# Side-chain changes in a minibinder against a C3H1-type domain-containing protein

The starting design is an 87-residue, four-helix minibinder that rests mainly its first and fourth helices on a C3H1-type domain-containing protein from leotiomyceta. All structures and binding changes reported here are a computational model's predictions, not observations.

Target sequence: MSYNKRSGVCFQYIKSGTCRFGSSCKFTHDESTKDGSSKARSFPSEFLIISSLAAWESLLSLWYHIDDFFAEYPDFDHNSSAPIWEEFNRLCDDFEWDSDDYEMREARRRFKSAMVQQFNDLYGIDEEDLNSWQNLCHVLNIEPVPEGLKECRERVRQTHVNLVDLVETPRTRAPVKVFPNLKKLQDYTIKNEKFFPKEDAYAGGLLRFLLREIIHSYEG

Starting design: SQEMRDLIVELFNILFNFVEYGPTPENAKIARRKSEEILRRLGGFMSEEDIERSRELANRAIETGFFIDLLEAMRYILEVVRRVEAQ

Helix 1 runs along target Leu48, Leu53 and Trp56, and joins helix 2 around target Phe43. Helix 4 and the preceding loop reach from target Asn135 and His138 across Trp63 and Tyr64 to Leu53.

## Ala31Val + Phe66His + Arg82Met

These changes are predicted to make the binder far less potent than the starting design. Ala31 originally meets target Phe43, loop residue Phe66 lies against target Gln134, Asn135 and His138, and Arg82 grazes target Glu57. The mutant has no reliable pose, so contacts cannot identify the cause.

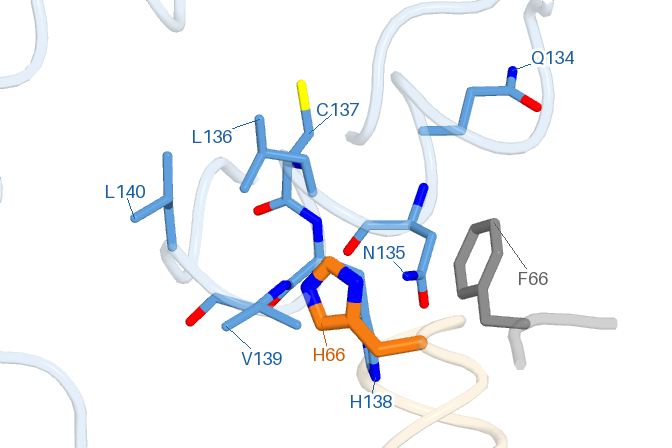
Phe66His laid onto the earlier pose near target Gln134, Asn135 and His138, with the old side chain gray, the new one orange and target residues blue. Each close-up shows one of several predicted models, with close polar atoms joined by dashes; the text counts only contacts that most of the models share.

## Ile14Pro + Phe18Met

With this pair, modelled binding stays about level with the starting design. Both helix 1 positions lose steady contact with target Phe43, as do binder Asn27 and Ile30, while Asn17 gains target Phe47 and Leu78 gains target Leu60. The Phe43 patch may be dispensable, or the gains may compensate. Neither change is kept.

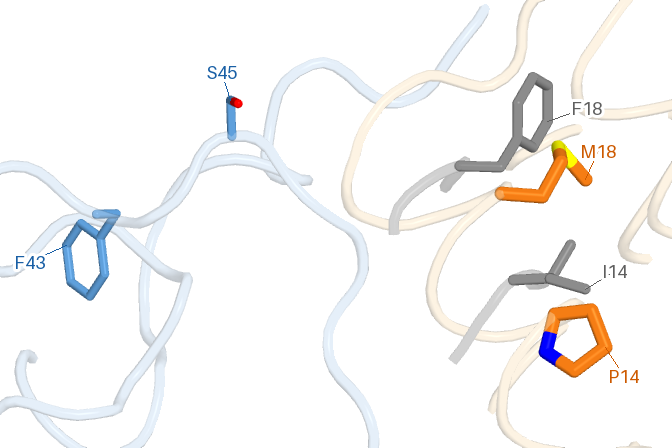
Ile14Pro and Phe18Met with target Phe43 and Ser45.

## Glu20Ala + Gly22Tyr + Leu71Gln

The predicted change in binding is a large decrease. No dependable pose emerges. Alanine cannot keep Glu20's salt bridge to target Arg20, tyrosine adds bulk in a loop near target Phe11, and glutamine makes a helix 4 contact with target Tyr64 polar. Any of these could contribute.

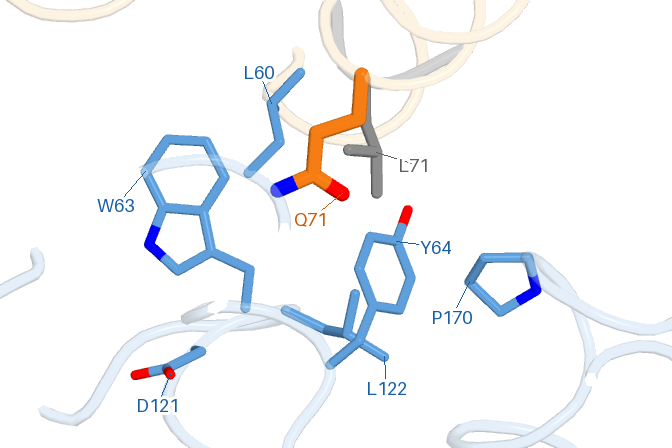
Leu71Gln laid onto the earlier pose near target Leu60, Trp63 and Tyr64.

## Val9Tyr + Leu71Glu

This mutant's computed affinity appears far lower than the starting design's. Its placement is uncertain. Tyrosine may crowd the helix 1 site where Val9 meets target Ser51, Ser52, Leu53 and Trp56, and glutamate brings a charge to Leu71's place beside target Tyr64.

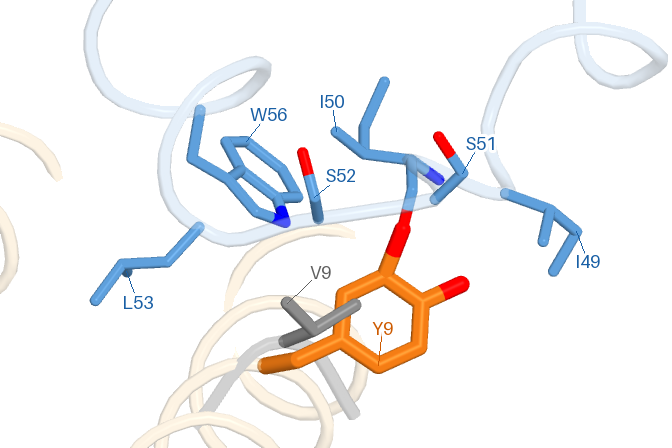
Val9Tyr with target Ser51, Ser52, Leu53 and Trp56.

## Ile68Thr

Were the binder to take on Ile68Thr, the expected result would be better binding. Near the start of helix 4, Ile68 touches target Asn135, Val139 and Pro170, with a backbone hydrogen bond to Asn135. Threonine keeps that bond, adds a side-chain bond to Asn135 and touches target Tyr123 in place of Pro170. Binder Leu78 also reaches target Leu60.

Threonine is branched like isoleucine but carries a hydroxyl, which probably suits this partly polar site. The mutant becomes the best design so far.

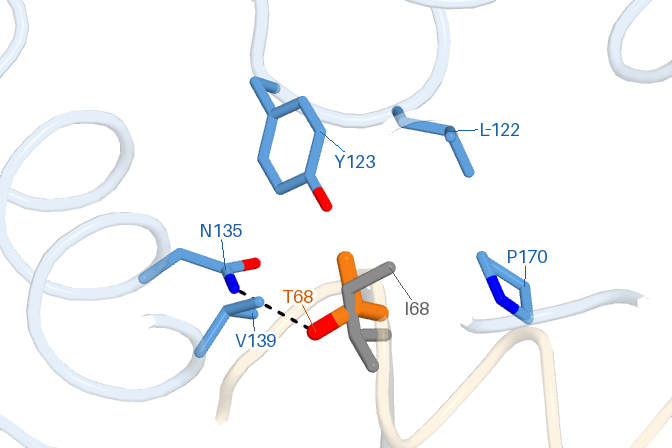
Ile68Thr with target Tyr123, Asn135, Val139 and Pro170.

## Ile8Leu + Asn17Arg + Phe67Tyr

Predicted binding drops sharply from the best design so far. In helix 1, Leu8 sits more firmly on target Leu53, while Arg17 trades a hydrogen bond to the target's Leu48 backbone for one to Pro44. In helix 4, Tyr67 retains target Arg20 and Phe21 but loses Trp63 and a backbone bond to Asn135. These losses may outweigh the gains, which include a salt bridge from binder Arg82 to target Glu57.

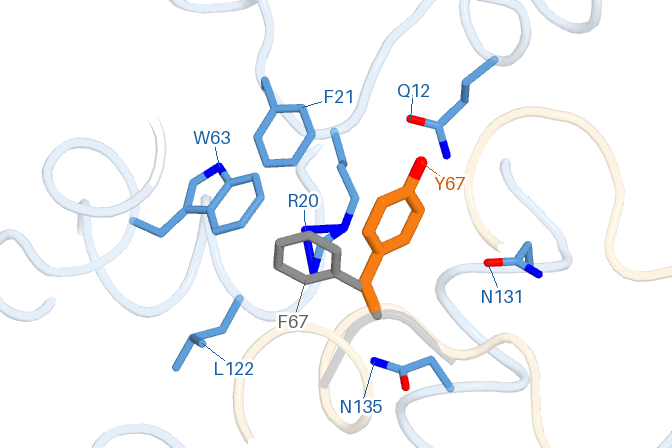
Phe67Tyr with target Arg20, Phe21, Trp63 and Asn135.

## Asp69Ser + Leu78Tyr

These helix 4 changes are expected to leave the binder less potent than the best design so far. Asp69 hydrogen-bonds to target His138, which the shorter serine only brushes. Tyr78 keeps leucine's contacts with target Leu53, Glu57 and Leu60 and adds a hydrogen bond to Glu57. Either the lost bond or the bulkier ring could be responsible.

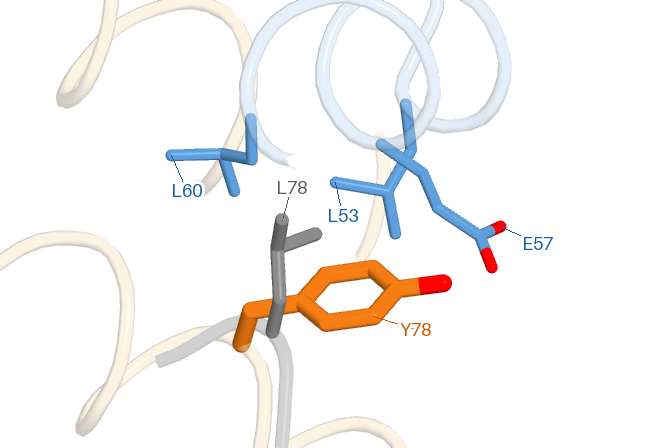
Leu78Tyr with target Leu53, Glu57 and Leu60.

## Val9Ala + Phe66Lys + Thr68Arg

Modelled binding is far down against the best design so far. The pose shifts: Ala9 retains only target Ser52, Lys66 leaves target Gln134, Asn135 and His138, and Arg68 bonds to target Gln117 instead of Asn135. Binder Asp69 also loses target His138. Long, charged side chains may fit poorly around Asn135, although no change is isolated here.

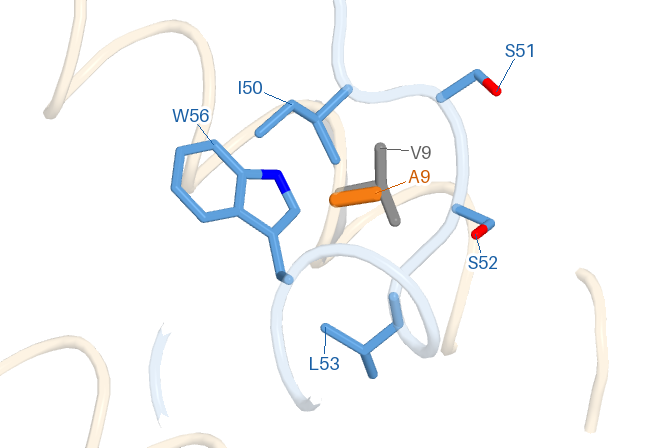
Val9Ala, with the old binder laid onto the new pose, near target Ser52, Leu53 and Trp56.

## Thr68Trp

The computed effect is a large decrease in binding from the best design so far. Tryptophan keeps the backbone bond to target Asn135 and touches Val139, Thr169 and Pro170, but gives up the side-chain bond and target Tyr123. Binder Arg75 also loses a salt bridge to target Asp67. Isoleucine lacks a hydroxyl too, so the ring's bulk is a likely further cost.

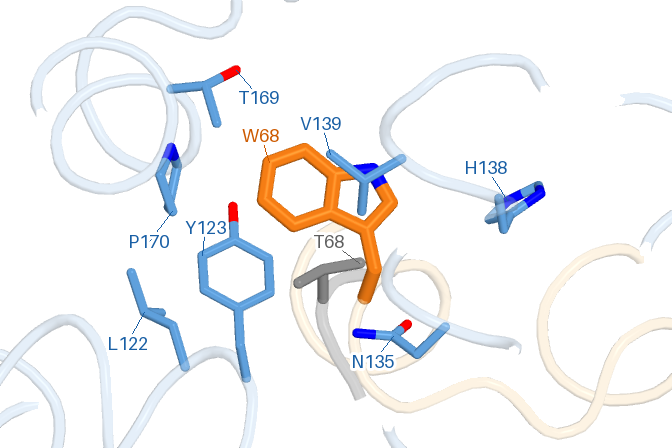
Thr68Trp with target Tyr123, Asn135, Val139, Thr169 and Pro170.

## Arg60Tyr + Leu78Met

This mutant's predicted affinity is higher than that of the best design so far. In helix 3, Arg60 has no stable target contact, whereas tyrosine lies against target His138. Met78 keeps target Leu53 and Glu57 but releases Leu60. The new ring contact is a plausible source of the gain, though methionine's flexibility may also help. Both changes join Ile68Thr.

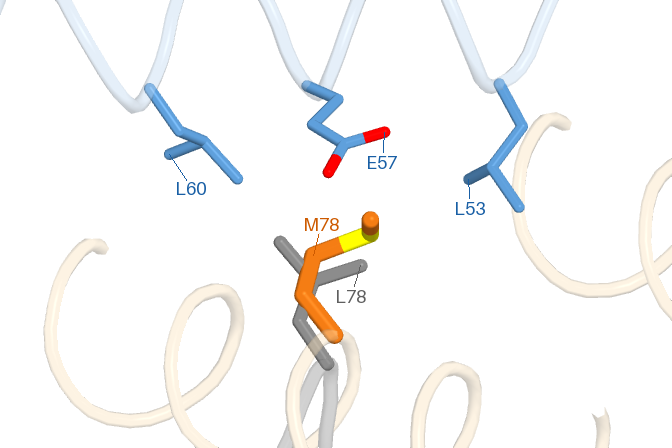
Leu78Met with target Leu53, Glu57 and Leu60.

## Arg53Lys + Leu71Asp

Adopting this pair would, in the model, bring a large loss of binding relative to the best design so far. The mutant has no trustworthy pose. Lysine preserves the positive charge that helix 3 holds near target Arg173. Aspartate is the more drastic replacement, and so the likelier cause, placing a charge where Leu71 now rests on target Trp63.

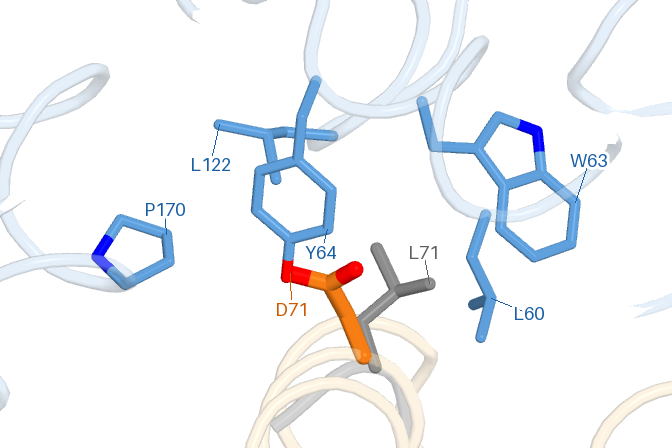
Leu71Asp laid onto the earlier pose near target Leu60, Trp63 and Tyr64.

## Phe12Met + Ile14Leu + Phe67Leu

Computed binding falls below that of the best design so far. In helix 1, Met12 preserves contact with target Trp56, and position 14 still only skims target Phe43. Phe67 lies against target Arg20, Phe21 and Trp63, whereas leucine loses the first two and merely grazes Trp63. This suggests that the site favors a broad ring, although Phe12's ring is removed as well.

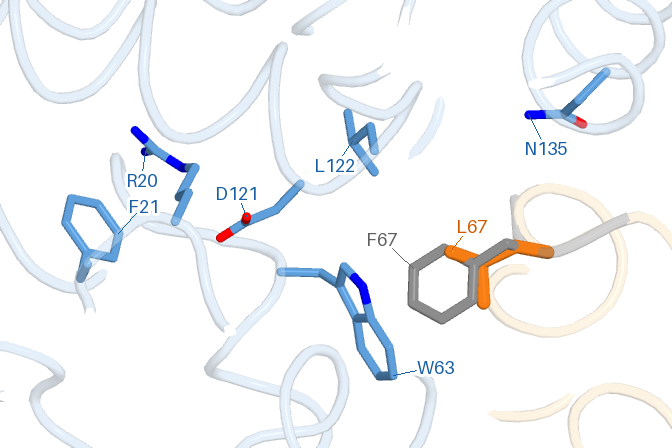
Phe67Leu with target Arg20, Phe21 and Trp63.

## Phe12Tyr + Phe18Met + Phe66Met

These changes are predicted to leave the binder much less potent than the best design so far. The three phenylalanines meet target Trp56, Phe43 and the Gln134, Asn135 and His138 patch, respectively; their replacements yield no reliable pose. Phe18Met appears earlier in a roughly neutral mutant, so suspicion falls more on the added hydroxyl at 12 or the lost ring at 66.

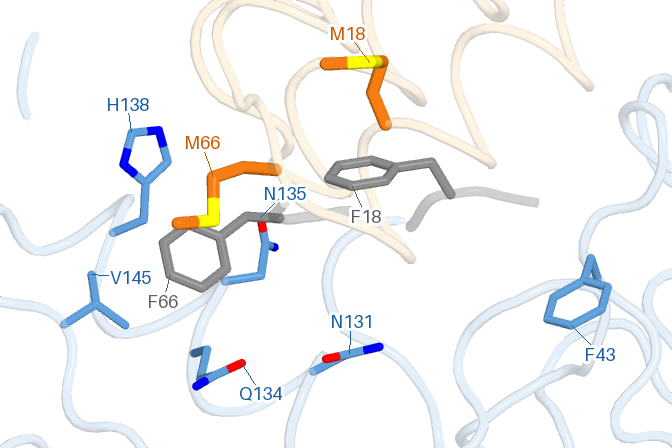
Phe18Met and Phe66Met with target Phe43, Gln134, Asn135 and His138.

## Asn27Arg + Thr68Asp + Leu71Ala

Expected binding is far down compared with the best design so far. The mutant cannot be placed with confidence. Arginine lengthens a helix 2 residue beside target Phe43, aspartate replaces the hydroxyl bonded to target Asn135 with a charge, and alanine removes most of the side chain touching target Trp63. Their effects cannot be separated.

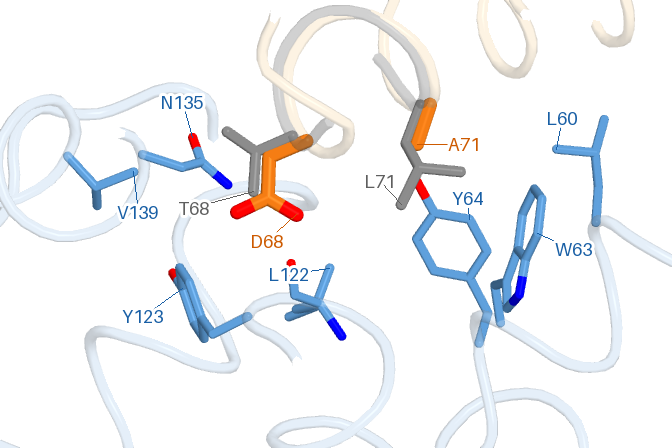
Thr68Asp and Leu71Ala laid onto the earlier pose near target Trp63, Tyr123 and Asn135.

## Val9Ala + Pro23Lys + Glu72Ala

The predicted change in binding is an increase over the best design so far. Ala9 gives up packing against target Ser51, Leu53 and Trp56, but keeps Ser52 and forms a backbone hydrogen bond to Trp56. Binder Phe12, Asn17 and Tyr21 gain packing on target Leu53, Leu48 and Cys10, respectively, perhaps because helix 1 settles closer.

In the loop, Lys23 hydrogen-bonds to target Asn131, where proline has no steady contact. In helix 4, Ala72 still touches target Arg173 but forfeits the salt bridge. All three changes are carried forward, with none individually credited. Val9Ala's earlier setback probably reflects its partners there.

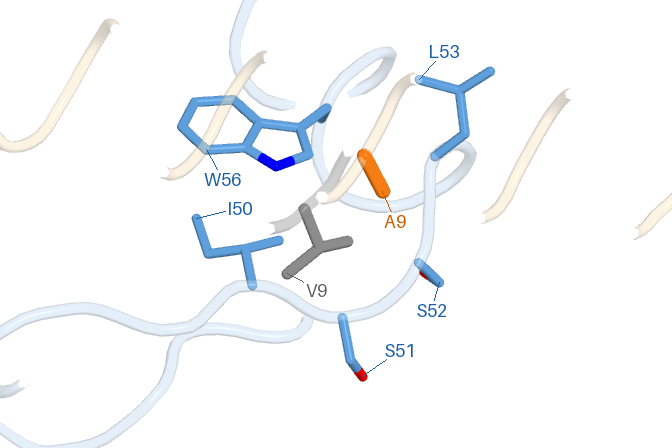
Val9Ala with target Ser51, Ser52, Leu53 and Trp56.

## Glu20Gln + Gly22Asn + Phe66Ile

This mutant's modelled affinity is far lower than that of the best design so far. No dependable pose is found. Glutamine removes the charge paired with target Arg20, asparagine may restrict the loop near target Phe11, and isoleucine removes the ring beside target His138. As with every mutant replacing Phe66, other changes cloud the interpretation.

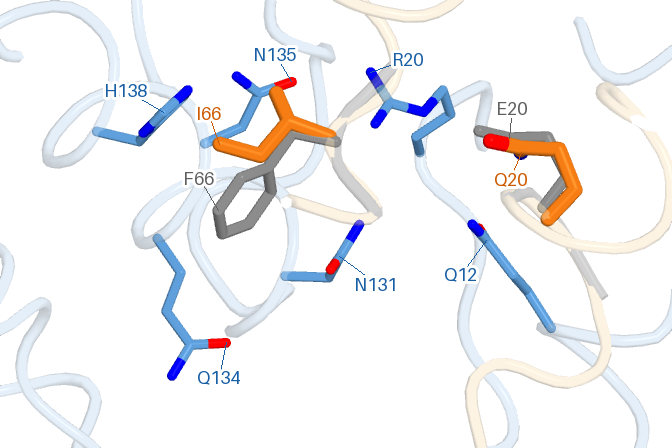
Glu20Gln and Phe66Ile laid onto the earlier pose near target Arg20, Gln134, Asn135 and His138.

## Glu20Asp

Were the best design so far to take on Glu20Asp, predicted binding would be about the same. At the end of helix 1, the shorter acid exchanges the salt bridge to target Arg20 for a hydrogen bond to the target's Gln12 backbone. That bridge therefore seems replaceable. The change is not kept.

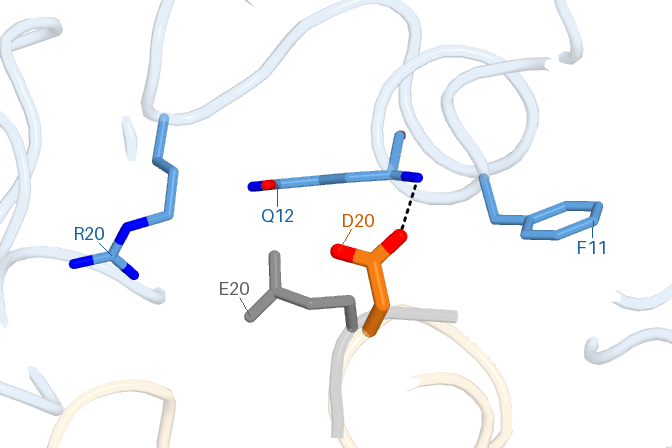
Glu20Asp with target Phe11, Gln12 and Arg20.

## The final design

The best design overall carries Val9Ala + Pro23Lys + Arg60Tyr + Ile68Thr + Glu72Ala + Leu78Met. It is predicted to bind far better than the starting design, and its modelled interface is confident.

Final sequence: SQEMRDLIAELFNILFNFVEYGKTPENAKIARRKSEEILRRLGGFMSEEDIERSRELANYAIETGFFTDLLAAMRYIMEVVRRVEAQ

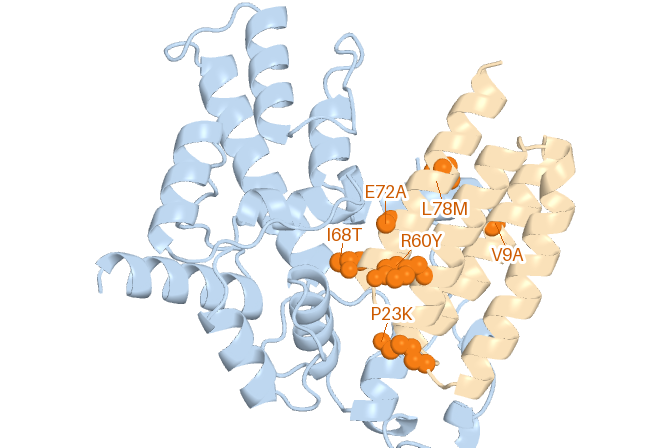
The whole final complex, with the target pale blue, the binder pale orange and side chains that differ from the start as orange spheres.

## What this target wants from a binder

The predictions favor nonpolar cover for target Leu48, Leu53, Trp56, Trp63 and Tyr64, supplied by binder Phe12, Phe16, Phe67, Leu71, Met74 and Met78. Around target Asn135 and His138, they favor rings mixed with short hydrogen-bonding groups: Tyr60, Phe66, Thr68 and Asp69. Threonine at 68 has the most direct support. Alanine at 9 and 72 and lysine at 23 are favored as a set, while position 20 accepts either acid and contact with target Phe43 appears less critical.

The predictions argue against a bulky side chain at binder position 68. On evidence from combined changes only, they also disfavor charge at 68, tyrosine at 9, replacing Phe66 or Phe67, and polar, charged or very small residues at 71.